# Design review: a minibinder for transmembrane protein 229B

The target was transmembrane protein 229B from Syngnathidae.

Target sequence: MSILQPPSPLPALCRWYLYAIHGYVCEVLFTGCWDFALHRNWKLPGVTSLWAMFLYGTCILAIERMYLRLRDRINVVLRCIVYTLWTYAWELSMGLLLRRFKACPWDYSKFRYNFMGLVTAEYALPWFFAAYLVERLVVQNTLRLRYHDGSDDGWSDPVAGAIRAARRGEKRLRAGGVSGLFKWD

Starting binder sequence: PPSEEQKAAARAFLAQLAELEAVIQSLIAKYEARGDDDDTQYVIAVYRDDIMEVRAMMASTRRMLQ

Computed backbone of the complex, before any changes:
């Protein structure tokens, strides 16, 4: 094993862009599927605003920072509650800012438990599950990405293979097997 | 109830997990000595997640010996 410096993760701007694209695509998918479910519109017309790039990218980048600080301190349920509260605060703050310029692209005034039309309590569970998926599928994978220059400068967790092999060994023992041993690659 | 052969396998597996934990702790110590920048903290966080998973497997395997 080399004592070389650890590989750097992607720069924060690159991570912000990846988060922004995920949010943008997810909003288009959600609105298109919703329109299909209500109107049987097979064109799947997803709609979003260009502001969504900024809003989702910045919101999820903050969730990334919270994940790195909270992952060793509180469990995933509590982390997702924190992310949901942050998402509400961000949505309210940015909604107020964009409404100042007559540019806010969403309006929740039709929901029973809305606040100023900018946030709604009906979205607490959707935001909670979305935050869980963002942490598990988007943030964790993005933090593992590295640049590759066609040689061997990419960093990967050198023990990830051993941990996967150990899980298979544990599973064999739980099934009544007579060996859990694994090879360290 | 587990057989003596299965108990011996669980003990051997626990020993191997302890070696893996020690290697991960060695990697964390090396990266902690390098400083407190964001890149180093990211790598340490990955290794801390790995070590928590190894400890969970050790606890599960110890329960097989009870």

All structures and effects on binding were predicted by computer, not measured.

## 1. Y31->W, Q41->D, A45->F

The starting binder served as the first template. Its Y31, in helix 1, grazed target W155, while Q41 and A45, in helix 2, had no steady partners. The mutant was predicted to bind more tightly and became the template.

W31 lay against target I3, L4 and Q5 and hydrogen-bonded to the L4 backbone. D41 formed a salt bridge with target R69, and F45 settled among target Y67, L68, L143 and R144. Both aromatic burial and charge pairing probably helped, though their contributions could not be separated.

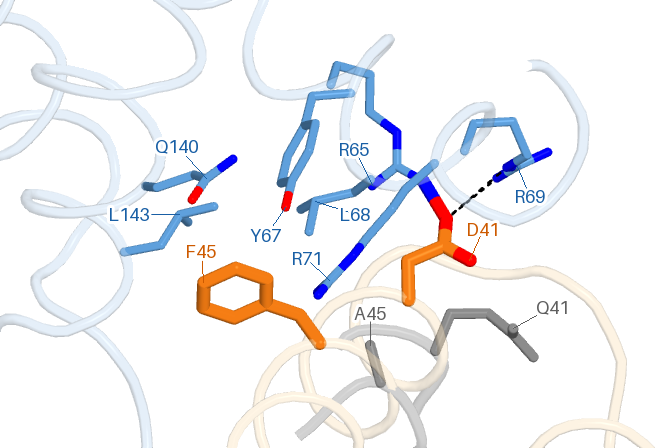
A45->F and Q41->D near target Y67, L68, R69 and L143, with old side chains gray, new ones orange and target residues blue. In every panel, a dashed line is a polar contact in that particular model; the text goes by what most predictions agree on, which may be fewer bonds.

## 2. W31->Y, D38->W, D49->K

Binder W31 held the target's N-terminal loop, while D38 and D49, in helix 2, paired with target R65 and R144, respectively. This mutant was expected to be a weaker binder and was dropped.

W38 reached a broad patch including target P9, R15 and L68, but both salt bridges disappeared and neither Y31 nor K49 made steady contact. Those losses may have outweighed the added packing.

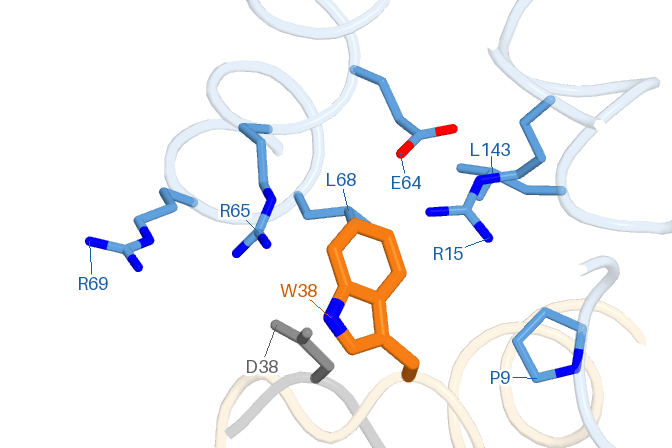
D38->W near target P9, R15, R65 and L68.

## 3. A10->M, D41->L

A10, in helix 1, brushed target L173, and binder D41 touched target L68 and paired with R69. Predicted binding was about the same, so the template stood.

M10 rested on target L173, and L41 stayed against target L68 and R69 without the salt bridge. Either that bridge mattered little or the nonpolar contacts made up for it.

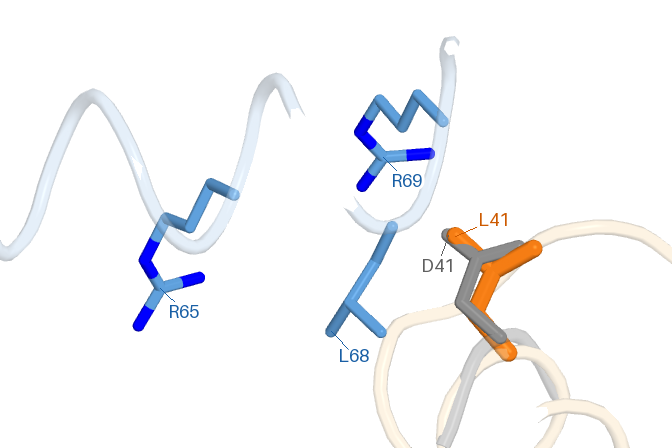
D41->L beside target R65, L68 and R69.

## 4. V46->Y, R48->E

In helix 2, V46 touched target P6 and R48 formed a salt bridge with target D72. The changes were predicted to boost binding, and both were carried forward.

Y46 spanned target P6 and P7, while E48 paired with target R71 despite lying near the like-charged D72. Binder Y42 also traded its hydrogen bond to target R146 for bonds to R15 and E64. Aromatic rings stack well on prolines, which may explain some of the gain, but neither change was tested alone.

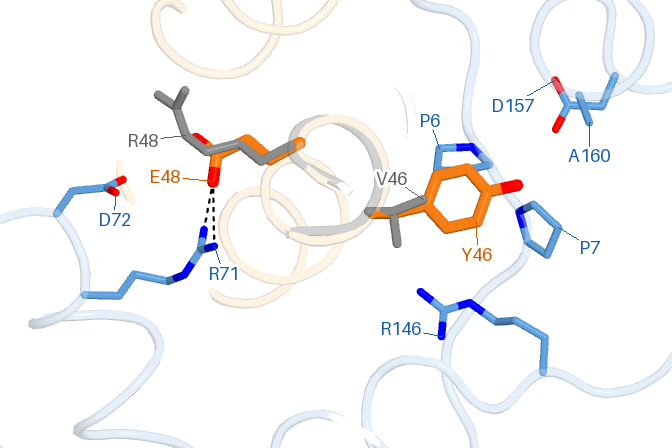
V46->Y and R48->E with target P6, P7, R71 and D72.

## 5. A9->S, F45->I, D49->N

A9, in helix 1, touched target V178. In helix 2, F45 covered target Y67, L68, Q140, L143 and R144, and D49 paired with that arginine. The mutant was predicted to bind far more weakly and was set aside.

S9 added a hydrogen bond to the target V178 backbone, but I45 reached only target R71 and L143, and neutral N49 touched R144 without a salt bridge. Losing the ring, the charge or both was the likely cause.

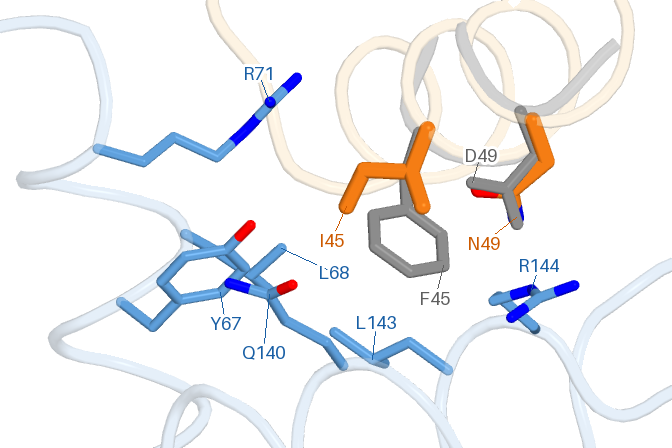
F45->I and D49->N near target Y67, L68, L143 and R144.

## 6. F13->M, Y47->E

F13, in helix 1, sat between target helix residues A166, G169, E170 and L173 and loop residues G180 and F182. Y47, in helix 2, contacted target P6 and V159. The pair of changes was predicted to be severely damaging and was not kept.

M13 retained most of the ring's partners, but E47 lost those of the tyrosine, and the binder shifted on the target. Putting a charge at a nonpolar contact may have cost as much as removing the F13 ring, or more.

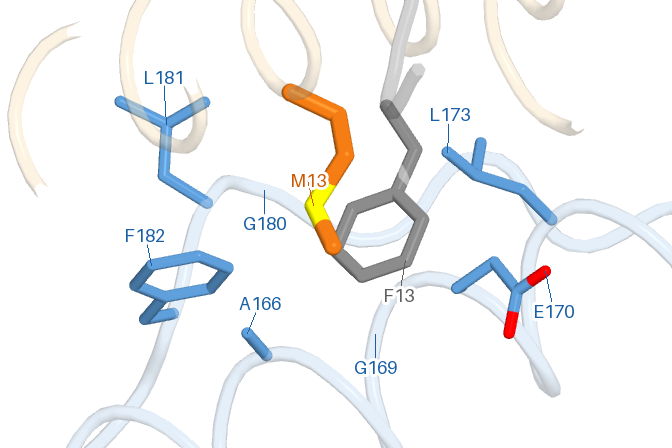
F13->M among target A166, L173, G180 and F182.

## 7. Q6->N, A9->S

Early in helix 1, Q6 hydrogen-bonded to the backbone of target G176, and A9 leaned on target V178. The changes were predicted to be tolerated, without a gain, and the template remained.

The shorter N6 lost its bond, while S9 made one to the target V178 backbone. These effects may have been small or may have cancelled. Either way, S9 seemed an unlikely cause of the drop in mutant 5.

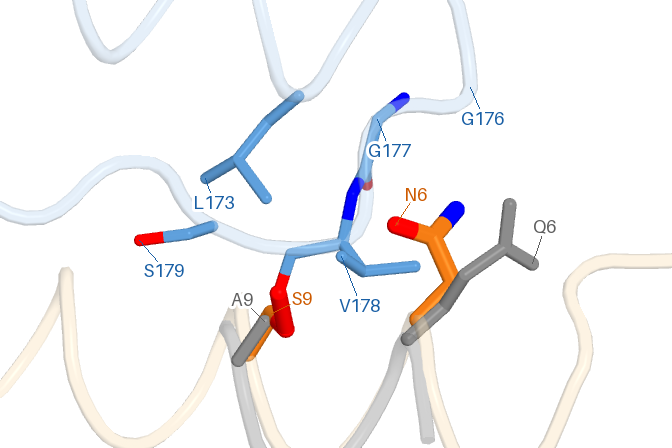
A9->S and Q6->N beside target G176, G177 and V178.

## 8. V23->W, I44->V

V23, in helix 1, touched target W184, whereas I44, in helix 2, had no lasting contact. The mutant was expected to be a stronger binder and took over as the template.

W23 extended across target P158, V159 and W184, and binder Q16 also gained contact with W184. Because V44 still had no steady partner, the large indole covering this nonpolar patch was the likelier source of the gain, though it was not isolated.

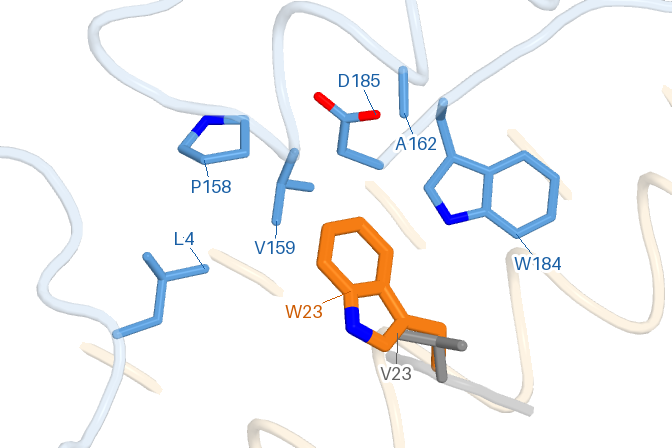
V23->W with target P158, V159 and W184.

## 9. Y42->F, V43->A

In helix 2, Y42 nestled among target P9, R15, L68 and L143 and hydrogen-bonded to R15 and E64, while V43 touched target P6. Predicted binding hardly moved, and neither change was adopted.

F42 kept the packing without the hydrogen bonds, and A43 still reached target P6. This suggested that the ring at position 42 mattered more than its hydroxyl.

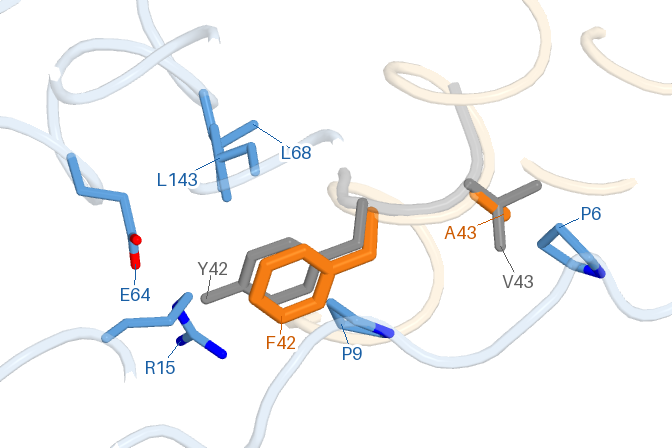
Y42->F and V43->A near target P6, P9, R15 and E64.

## 10. S26->G, M57->L

S26, in helix 1, made no steady contact, and M57, in helix 2, lay along target A166, R167 and E170. The mutant was expected to bind about as well as the template, which was retained.

G26 likewise had no partner, and L57 met the same target residues as methionine. A nonpolar side chain of similar size apparently sufficed there.

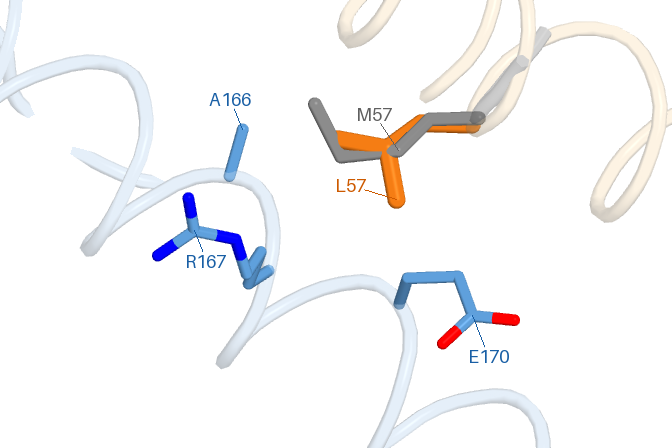
M57->L alongside target A166, R167 and E170.

## 11. F13->H, D36->Q, M57->K

Binder F13 filled the site around target A166, L173 and F182, with M57 nearby on the same target helix. D36, in the binder's loop, paired with target R69 and R73. These changes were predicted to diminish binding sharply and were discarded.

H13 hydrogen-bonded to the target G180 backbone but lost A166 and E170, and Q36 gave up the salt bridges. K57 paired with target E170 but also left A166. The new polar bonds probably could not repay the lost packing and loop charge.

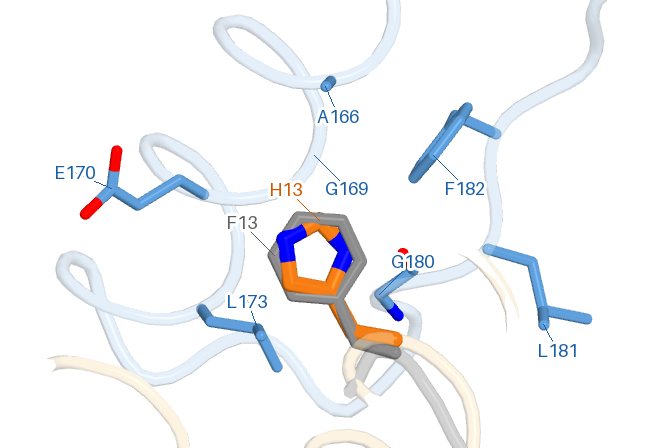
F13->H near target A166, L173, G180 and F182.

## 12. D38->Y, M64->T

At opposite ends of helix 2, D38 paired with target R65 and R69, and M64 touched target L173. The predicted effect was neutral, leaving the template in place.

Y38 lay against target R65 and L68 and hydrogen-bonded to R15, which binder Y42 released. T64 had no steady contact. The mutant seemed to exchange interactions of similar worth.

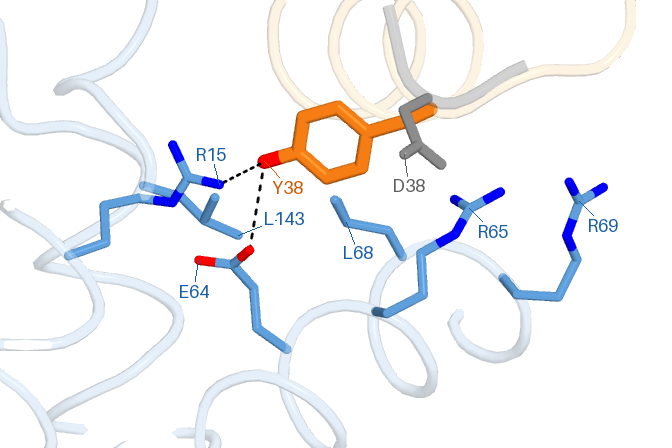
D38->Y among target R15, R65, L68 and R69.

## 13. F13->I, D37->L, V44->L

Binder F13 spanned the site from target A166 to F182. D37, in the binder's loop, only skimmed target R69, and V44, in helix 2, had no steady partner. The mutant was predicted to bind more weakly and was not carried forward.

I13 held only target L173 and G180, neither leucine found a firm contact, and binder D36 lost its bridge to target R69. A short, branched side chain probably underfilled the site at position 13, although the loop change may have contributed.

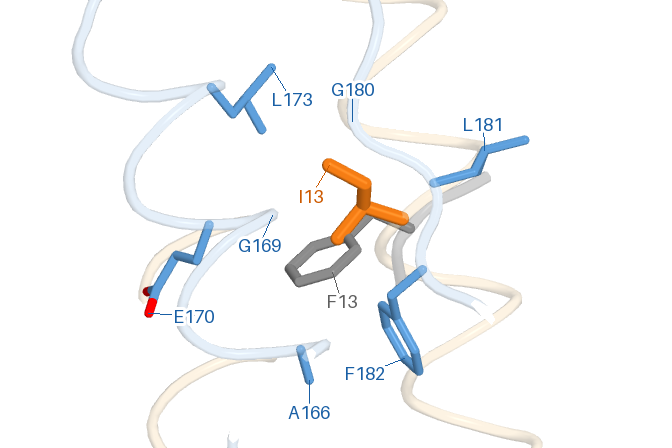
F13->I with target A166, L173, G180 and F182.

## 14. A12->W, W23->I

In helix 1, A12 lightly touched target L181, and W23 covered target P158, V159 and W184. The changes were predicted to be damaging, so the template was unchanged.

W12 only grazed target L181 and F182, and I23 made no steady contact. Binder Q16 also lost its hydrogen bond to the target F182 backbone. The result fitted a need for a large side chain at position 23, though W12 may also have disturbed the target loop.

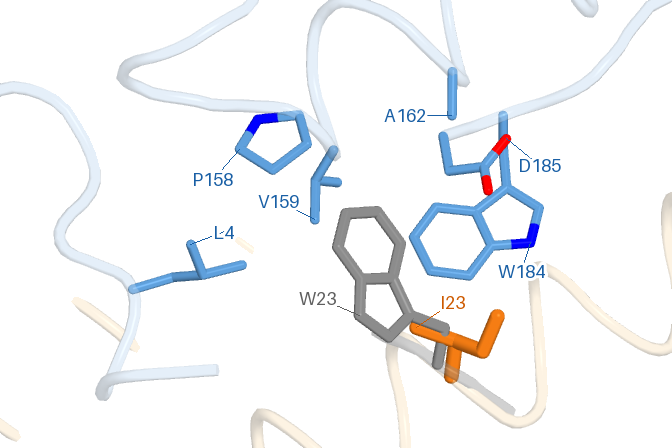
W23->I near target P158, V159 and W184.

## 15. L20->P, L27->F, F45->L

In helix 1, L20 contacted target A162, F182 and W184, and L27 touched target L4. F45, in helix 2, sat among target Y67, L68, R71, L143 and R144. The mutant was expected to be a far weaker binder and was rejected.

F27 still met target L4, but P20 kept only target W184 and L45 only target L143. Proline probably distorted helix 1, and leucine, like isoleucine earlier, appeared unable to replace the ring at position 45.

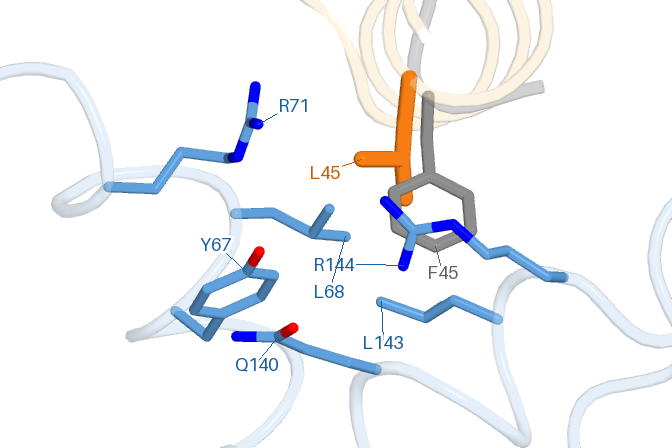
F45->L among target Y67, L68, R71, L143 and R144.

## The best design and what the target wants

Mutant 8 was the best overall and was predicted to bind far more tightly than the starting binder. It carried V23->W, Y31->W, Q41->D, I44->V, A45->F, V46->Y and R48->E.

Final binder sequence: PPSEEQKAAARAFLAQLAELEAWIQSLIAKWEARGDDDDTDYVVFYYEDDIMEVRAMMASTRRMLQ

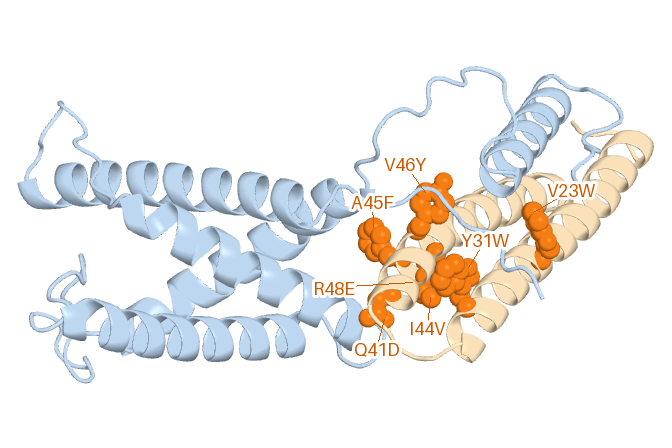
The final complex, with the target pale blue, the binder pale orange and side chains that differ from the start as orange spheres.

The predictions favored large aromatic side chains on both binder helices. In helix 1, these were F13 between target L173 and F182, W23 over target P158, V159 and W184, and W31 on the target's N-terminal loop, supported by nonpolar L20. In helix 2, they were F45 against target Y67, L68 and L143, and Y46 and Y47 around target P6. The favored designs also placed acidic residues at binder positions 36, 48 and 49, facing target R69, R71, R73 and R144.

Binder positions 6, 9, 10, 26, 41, 43 and 64 accepted the changes tried, as did 38 with tyrosine, 42 with phenylalanine and 57 with leucine. Because changes always came in groups, each preference remained an inference. With that caveat, the predictions argued against smaller side chains at 13, 23, 31 or 45, an acid at 47, removing the acids at 36 or 49, and proline in the middle of helix 1.